# Reading an antibody interface on a DUF6626 protein

A lone histidine sits in a helix at the binding site, where two heavy-chain loops of our starting antibody Fv meet it. It belongs to our target, a DUF6626 family protein from Roseobacteraceae.

Target sequence: MDNGILAEVRDGVHAAGLISSNAQFCQLWLGKSECYMRSLRFSGSQPSADALATCAARLAHTASELRAQGKHSSAADLDQLRVRTYQALDQRALDQLQRKGICV

Starting design: VH: QVQLVQSGAEVKKPGASVKVSCKASGYLSDKFEINWMRQAPGQGLEWMGWINDHKGNKTYADKFQGRVTFTLDTSISTAYMELSRLRSDDTAVYYCARSDLDDDDMTEYWGQGTLVTVSS VL: DVVMTQSPLSLPVTLGQPASISCRSSQSNVDANGISLLHWYLQKPGQSPQLLIYLVSNRASGVPDRFSGSGSGTDFTLKISRVEAEDVGVYYCMQQYLVTPTFGQGTKLEIK

Predicted complex (target, then binder):
Amino acid sequence: MDNGILAEVRDGVHAAGLISSNAQFCQLWLGKSECYMRSLRFSGSQPSADALATCAARLAHTASELRAQGKHSSAADLDQLRVRTYQALDQRALDQLQRKGICV
Amino acid sequence: QVQLVQSGAEVKKPGASVKVSCKASGYLSDKFEINWMRQAPGQGLEWMGWINDHKGNKTYADKFQGRVTFTLDTSISTAYMELSRLRSDDTAVYYCARSDLDDDDMTEYWGQGTLVTVSS
Amino acid sequence: DVVMTQSPLSLPVTLGQPASISCRSSQSNVDANGISLLHWYLQKPGQSPQLLIYLVSNRASGVPDRFSGSGSGTDFTLKISRVEAEDVGVYYCMQQYLVTPTFGQGTKLEIK
């Protein structure tokens, strides 16, 4: 079972009926190739900052559309996933600062 | 491999209901969705709606809202579509299609179709 | 509602020759990232439809590389570089936006 932030978001948007496949998630929600999640799992890599930023933007936009349709519970679910995604993005940035703190 | 087997052909009179089953077998994901389509004789495909594994979340196409019901029985890996108040223009082959959510390539499996004939 | 219009509706092709099928949507079906939710299906005679191409240009598992998809905005194309006898059937494009799929009317490909 995947337990990274991107897997959490994928499972949540699938539960809401917003995707039907991992390929859709990678391309539409992450702006990456269809194999992106598989590549991360195989290499043990963390998501890139641009993937996390794209995902957060898509969550915000889709939550706004769901509210316009009156689907407030689904929108709230996406808002919580967005908070989690921002937390991961912040941690990614802090990790990069630590690695580059003395080199520039 | 996943295989979908649908219930057999049915003949119904106008005003009746029909319930089509779609049984899945093979290596099944616990995260999935089922889409229902139909195809009238000599016509193209028409989407009727979907149902997924998460608390039976579902959407019905506007055309069928109020006449169609999707259900799941996960204990026997079977999805059901029930269409009520049948009319002659409901004569069609009805299909279920299953998509399993996984990290690999997109997979989509179709049942063999169920002919429903509505005639007086 | 989005209307998907396919052209041609009937496509007789000589074995071994290329084939091309157009699909046009009545309005853009791209998401906020500019990615089109456009898929192609093949229904061989007497069979259920099967997914051929998803998200404009990705081949489904087991689909030969002679099939390719392209397009953007409202205009999409399915190409077969060399038609084989097993390619006979009806081809459908399908778009979805959020959760509402709409199929094209179909293109019947047959060997002349």

All structures and binding effects here come from computer prediction, with no laboratory measurement behind them. Numbering is sequential along each chain, and residues without a heavy-chain or light-chain label are the target's. Each mutant is made from, and compared with, the best design so far, called the working design.

## 1. Heavy-chain N57->H/D104->T

Could this pair weaken the interaction with the target?

Result: Yes, it is predicted to weaken it greatly. Heavy-chain N57 in CDR-H2 hydrogen-bonds to the backbone of target A15, and heavy-chain D104 in CDR-H3 forms a salt bridge with R41. A bulkier ring and a lost charge put both at risk, but the mutant has no reliable pose, and we cannot divide the blame.

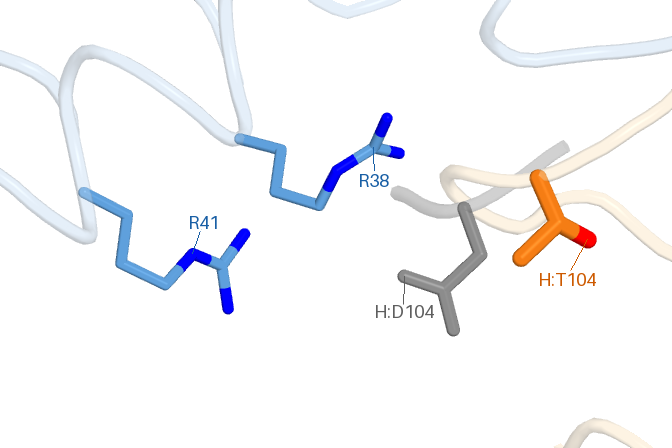
Heavy-chain D104->T near R38 and R41, with the old side chain gray, the new one orange and target residues blue. In every panel, a dashed line is a polar contact in that particular model; the discussion ignores those that don't recur across predictions.

## 2. Light-chain D31->Q

Does this CDR-L1 mutation weaken the interaction?

Result: No, predicted binding is essentially unaffected, and the working design stays. A hydrogen bond replaces the salt bridge to target R58, while heavy-chain L101 and D104 gain hydrogen bonds to N22. The charge here seems dispensable.

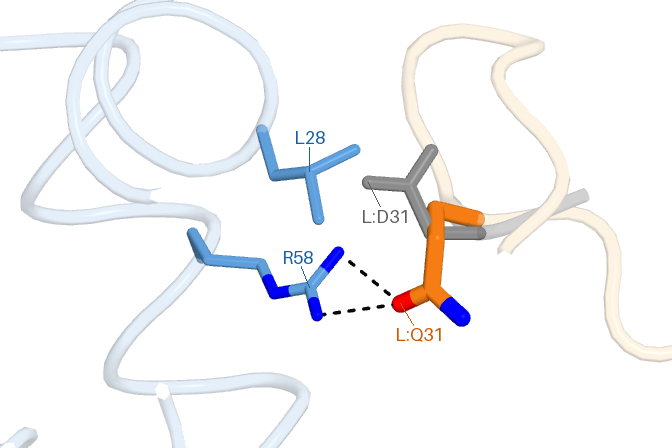
Light-chain D31->Q beside target L28 and R58.

## 3. Heavy-chain L101->D

Would dropping this mutant mean missing a better binder?

Result: No, predicted binding declines sharply. This CDR-H3 leucine rests against target R10, H14 and S21, and with aspartate the antibody cannot be placed confidently. Burying a charge probably costs more than the nearby arginine repays.

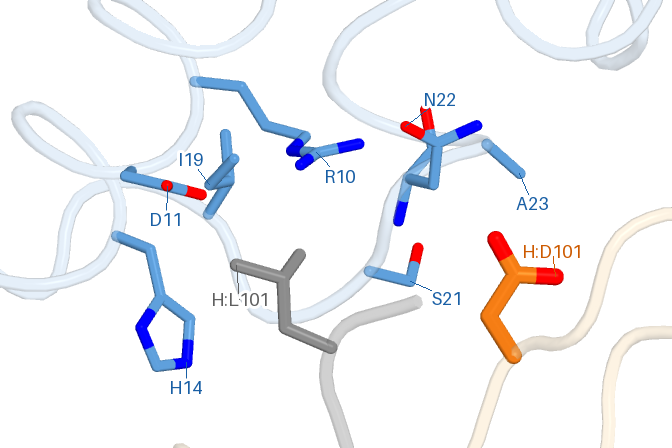
Heavy-chain L101->D laid onto the earlier pose, near target R10, H14 and S21.

## 4. Heavy-chain L101->Y

Is the binder worse with tyrosine at that position?

Result: Yes, it is expected to bind far worse, again without a dependable pose. Tyrosine offers plenty of packing surface, so the space beside target R10, H14 and S21 may select for shape as well as greasiness.

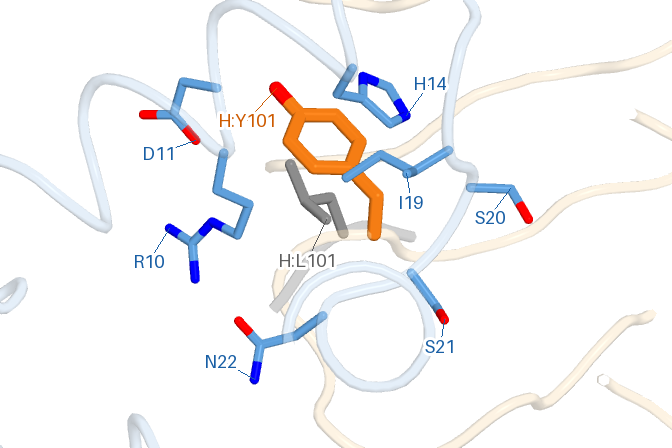
Heavy-chain L101->Y among target R10, H14, S20 and S21.

## 5. Heavy-chain D105->P

Could this CDR-H3 mutation weaken binding?

Result: Unlikely; it is predicted to strengthen it, and we carry it forward. The salt bridge to target R38 goes, and proline only grazes E34. Heavy-chain D104 also loses R41, but heavy-chain L101 gains a backbone hydrogen bond with N22, and light-chain Y54 and L55 add packing on E34 and A23, respectively. Proline restricts the backbone and may favor a useful loop shape.

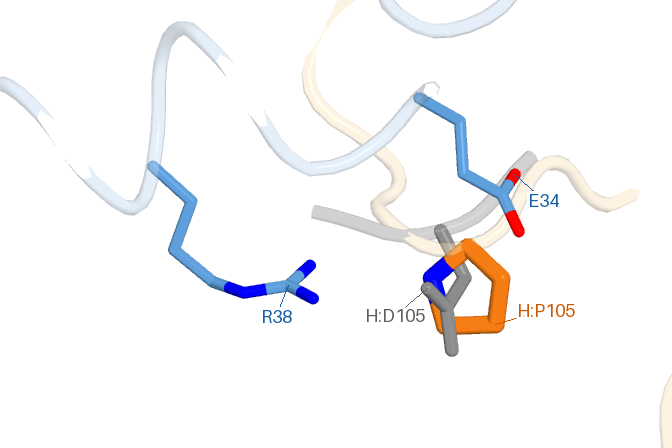
Heavy-chain D105->P near target E34 and R38.

## 6. Heavy-chain L101->I/light-chain Y54->N

Does this pair loosen the interaction?

Result: Yes, modelled binding is far weaker. Isoleucine keeps leucine's contacts and adds a hydrogen bond to target N22. Asparagine, however, loses the framework tyrosine's packing and hydrogen bond with E34. That points toward the light-chain mutation, though neither is tested alone.

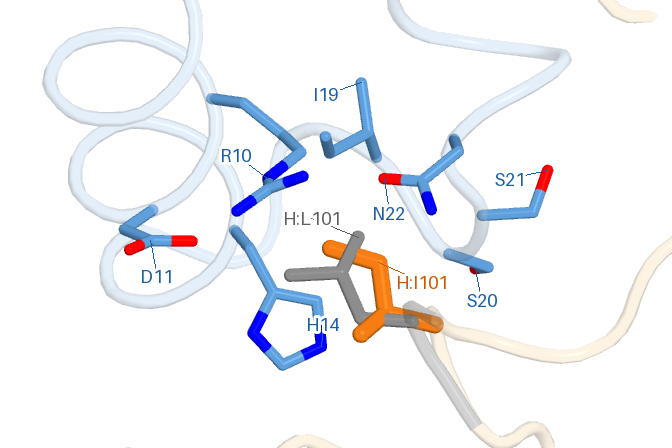
Heavy-chain L101->I with target R10, H14, S21 and N22.

## 7. Light-chain L55->A

If we left this mutant off the panel, would we miss a better binder?

Result: No, computed binding declines. The CDR-L2 leucine spans target A23, Q24, Q27 and L28, whereas alanine reaches only L28. Neighbors rearrange, and light-chain Y54 trades its hydrogen bond to E34 for one to Q27. A methyl group seems too small to cover this helix face.

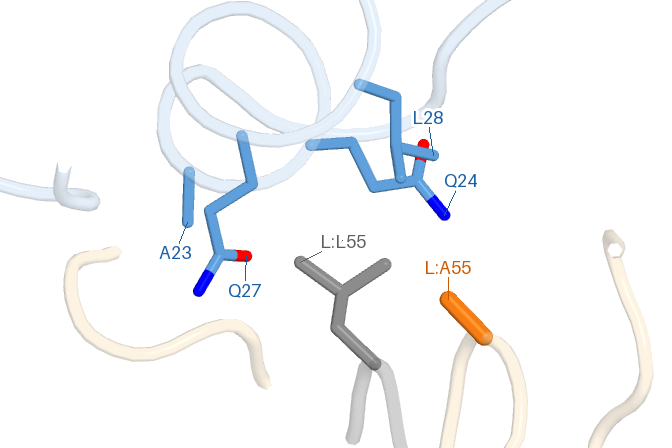
Light-chain L55->A facing target A23, Q24, Q27 and L28.

## 8. Heavy-chain F32->Y

Is this CDR-H1 mutant a worse binder than the working design?

Result: Yes, it is predicted to bind worse. Either ring only brushes target H14, so local contacts do not explain the loss. Farther away, some packing is gained, while light-chain L98 leaves E65 and light-chain V99 leaves G17.

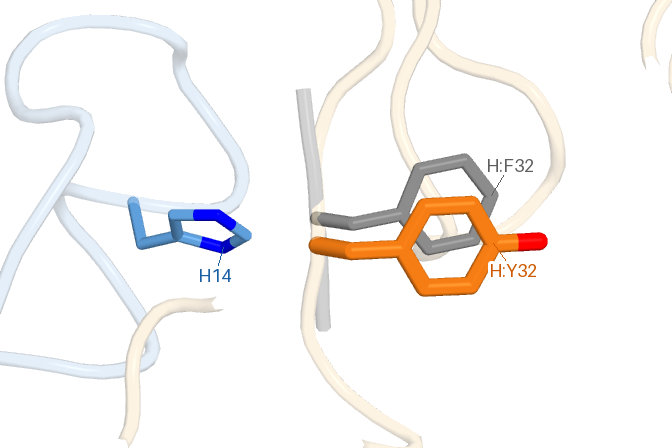
Heavy-chain F32->Y beside target H14.

## 9. Heavy-chain D104->Q

Could glutamine here weaken the interaction?

Result: Yes, a large loss is predicted, with no trustworthy pose. In the working design, this aspartate now pairs with target R38. Glutamine is longer and neutral, suggesting that a short acid matters, which also fits the threonine in mutant 1.

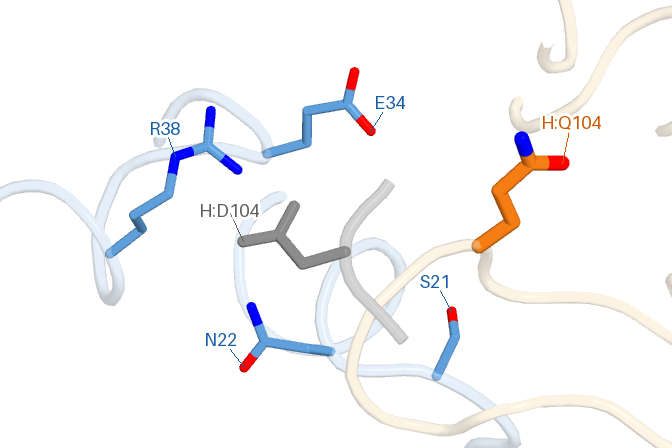
Heavy-chain D104->Q laid onto the earlier pose, near target N22, E34 and R38.

## 10. Light-chain Y54->K/V99->F

Do these mutations weaken binding?

Result: Yes, severely in the prediction, and the pose is uncertain. Lysine might pair with target E34 but removes the ring that lies against it. Phenylalanine adds bulk where the CDR-L3 valine meets G17. Either could be responsible.

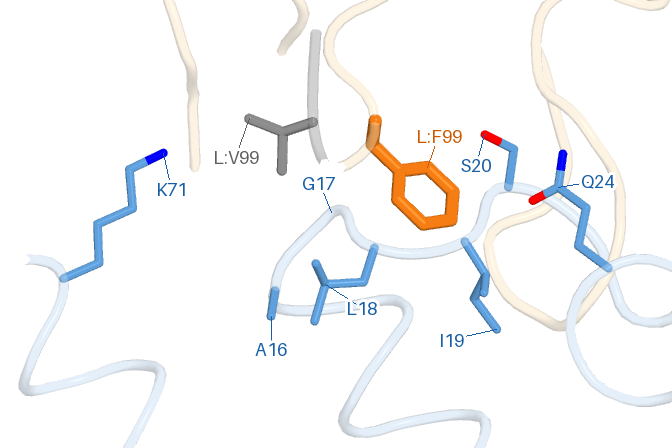
Light-chain V99->F laid onto the earlier pose, near target G17, L18 and K71.

## 11. Heavy-chain N57->W

Would skipping this mutant cost us a better binder?

Result: No, expected binding falls steeply, and no convincing complex emerges. Asparagine's small amide hydrogen-bonds to the backbone of target A15. Tryptophan, perhaps like histidine earlier, probably cannot reproduce that close geometry.

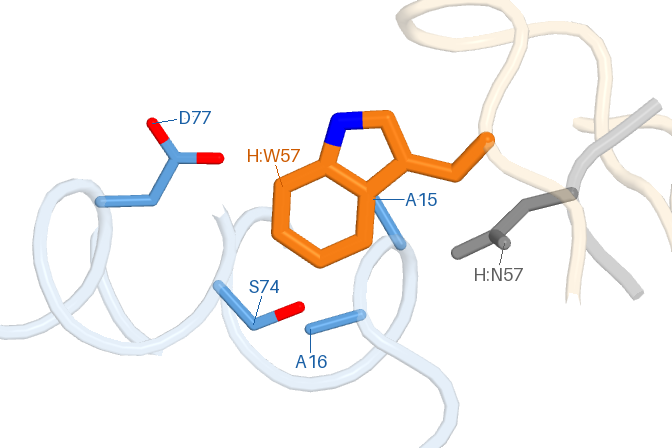
Heavy-chain N57->W with target A15, A16, S74 and D77.

## 12. Heavy-chain K31->Y

Is the binder worse after this CDR-H1 mutation?

Result: Yes, far worse by prediction, with no settled pose. Lysine lies against target D11. Although it makes no salt bridge, its flexibility and positive charge may suit that acidic neighbor better than a rigid ring does.

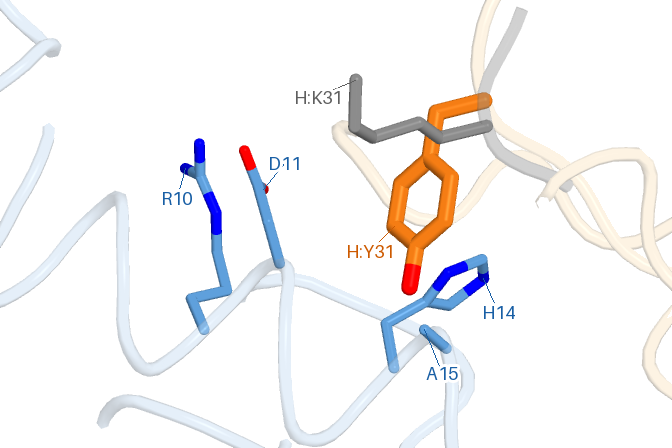
Heavy-chain K31->Y laid onto the earlier pose, near target D11 and H14.

## 13. Heavy-chain M106->D/light-chain D31->F

Could this combination weaken the interaction?

Result: Yes, it is expected to. Aspartate hydrogen-bonds to target S21 where the CDR-H3 methionine packs, and phenylalanine swaps the R58 salt bridge for packing on L28 and R58. Light-chain N33 gains hydrogen bonds, but those from heavy-chain L101 to N22 and light-chain Y97 to E65 disappear. Charge at a packing position may be costly, though the pair does not isolate it.

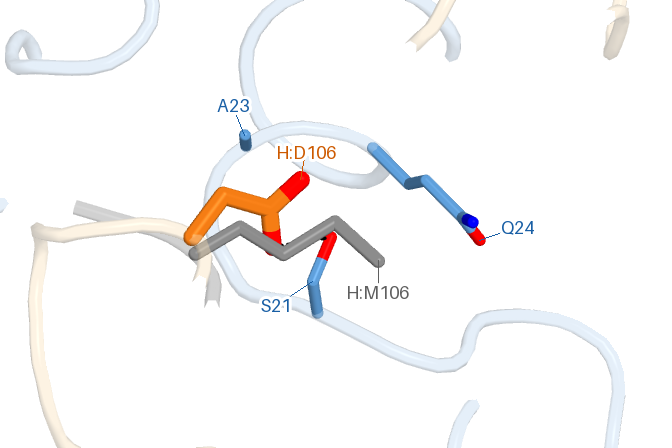
Heavy-chain M106->D near target S21, A23 and Q24.

## 14. Light-chain P101->Y

Does this CDR-L3 mutation weaken the interaction?

Result: No, the modelled interaction tightens, and the mutation joins the working design. Proline has no lasting target contact, and tyrosine merely skims S20. The benefit may be indirect: heavy-chain D53 gains a hydrogen bond to H14, heavy-chain L101 reaches I19, and heavy-chain E33 exchanges its hydrogen bond with S20 for packing.

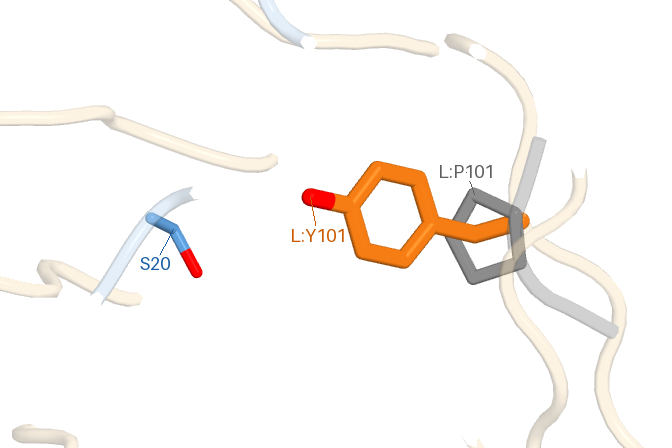
Light-chain P101->Y beside target S20.

## 15. Light-chain V99->T

Would setting this mutant aside mean missing a better binder?

Result: No, it is predicted to bind about the same, so valine stays. Similarly shaped threonine keeps the contact with target G17 and adds a hydrogen bond to K71. That bond may do little more than replace one with water.

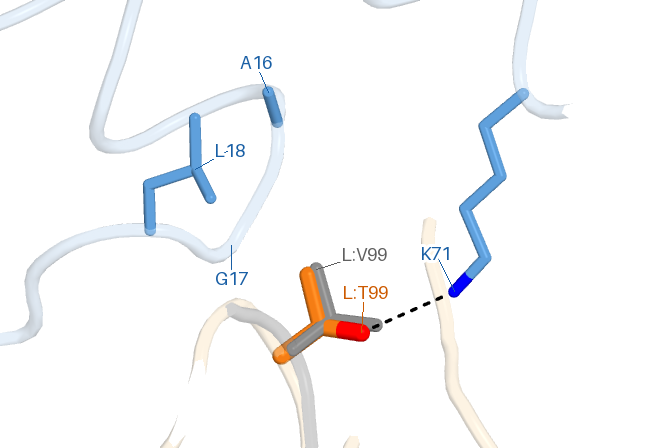
Light-chain V99->T with target G17, L18 and K71.

## 16. Heavy-chain L101->Y

Is the binder worse when this mutation is made in the current working design?

Result: Yes, computed binding is far worse. This time tyrosine keeps most of leucine's contacts, touching target S20 instead of I19, while light-chain Y54 loses its packing on E34. Such small shifts hardly explain the size of the loss, though the larger ring may strain the fit.

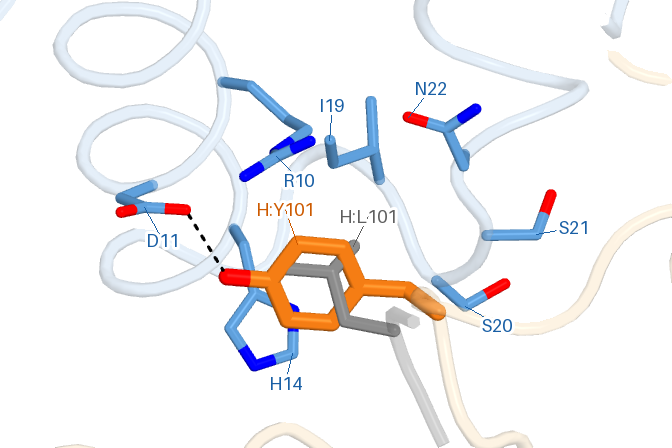
Heavy-chain L101->Y among target R10, H14, I19, S20 and S21.

## 17. Light-chain D31->Y/L37->N

Could these CDR-L1 mutations weaken binding?

Result: Unlikely; they are predicted to strengthen it, and both are carried forward. The aspartate by now scarcely reaches target R58, whereas tyrosine lies against both R58 and L28. Asparagine keeps leucine's contact with L28 and hydrogen-bonds to Q24. Light-chain A32 and Q96 also gain hydrogen bonds to the backbone of L28 and G17, respectively. A ring against leucine and an amide facing glutamine are plausible matches, but the credit belongs to the pair.

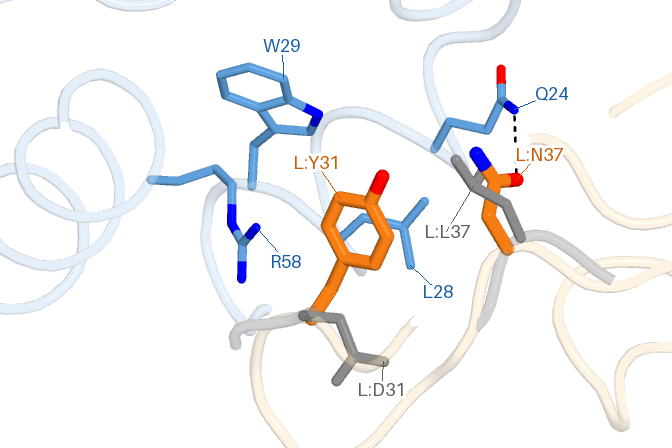
Light-chain D31->Y/L37->N with target Q24, L28, W29 and R58.

## 18. Light-chain Y31->M/S36->W

Does this CDR-L1 pair weaken the interaction?

Result: No, predicted binding is about the same, and the working design stays. Methionine gives up tyrosine's packing on target L28 and R58, and tryptophan, like serine, only grazes L28. Hydrogen bonds to the backbone of L28 and G31 also go, so the contacts do not explain the tie.

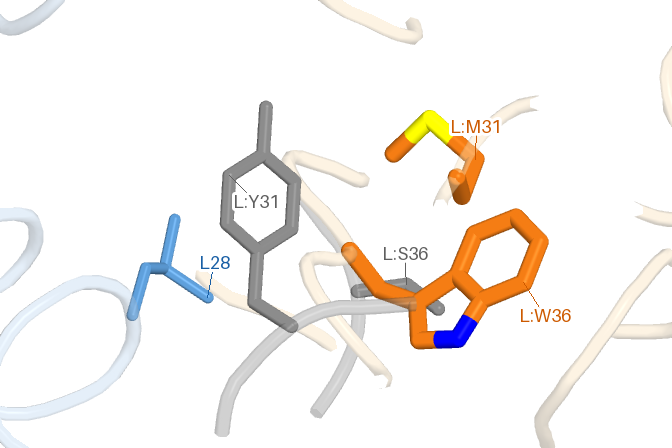
Light-chain Y31->M/S36->W near target L28, with the old binder laid onto the new pose.

## What does this target want from a binder?

The best design in the series carries heavy-chain D105->P and light-chain D31->Y/L37->N/P101->Y, and is predicted to bind far better than the start.

Final design: VH: QVQLVQSGAEVKKPGASVKVSCKASGYLSDKFEINWMRQAPGQGLEWMGWINDHKGNKTYADKFQGRVTFTLDTSISTAYMELSRLRSDDTAVYYCARSDLDDDPMTEYWGQGTLVTVSS VL: DVVMTQSPLSLPVTLGQPASISCRSSQSNVYANGISNLHWYLQKPGQSPQLLIYLVSNRASGVPDRFSGSGSGTDFTLKISRVEAEDVGVYYCMQQYLVTYTFGQGTKLEIK

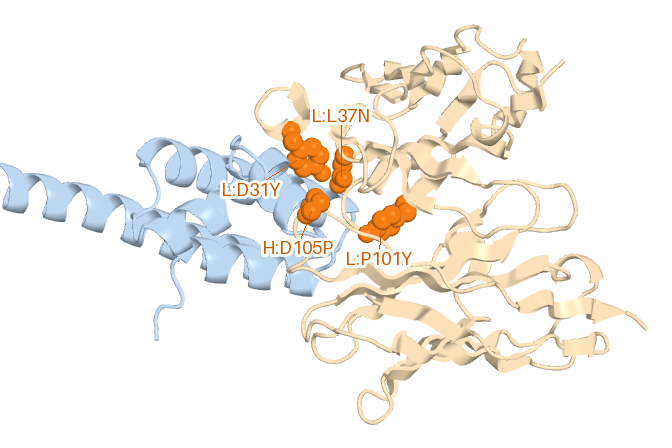
The final complex, with the target pale blue, the binder pale orange and side chains that differ from the start as orange spheres.

On the heavy chain, the predictions favor leucine at 101 against target R10, H14 and S21, aspartate at 104 facing R38, asparagine at 57 for the A15 backbone, and lysine at 31 beside D11. They also prefer proline at 105 and phenylalanine at 32, despite little direct contact.

On the light chain, they favor leucine at 55 across the target helix from A23 to L28, tyrosine at 101, and tyrosine at 31 together with asparagine at 37. Tyrosine at 54, against E34, looks worth keeping, though it is only replaced in pairs. Position 31 tolerates several chemistries, and 99 accepts valine or threonine.

The predictions disfavor large rings at heavy-chain 31, 57 and 101, an acid at heavy-chain 101, loss of the acid at heavy-chain 104, and trimming light-chain 55 to alanine. Overall, they appear to reward side chains that fit their space more reliably than they reward an extra hydrogen bond.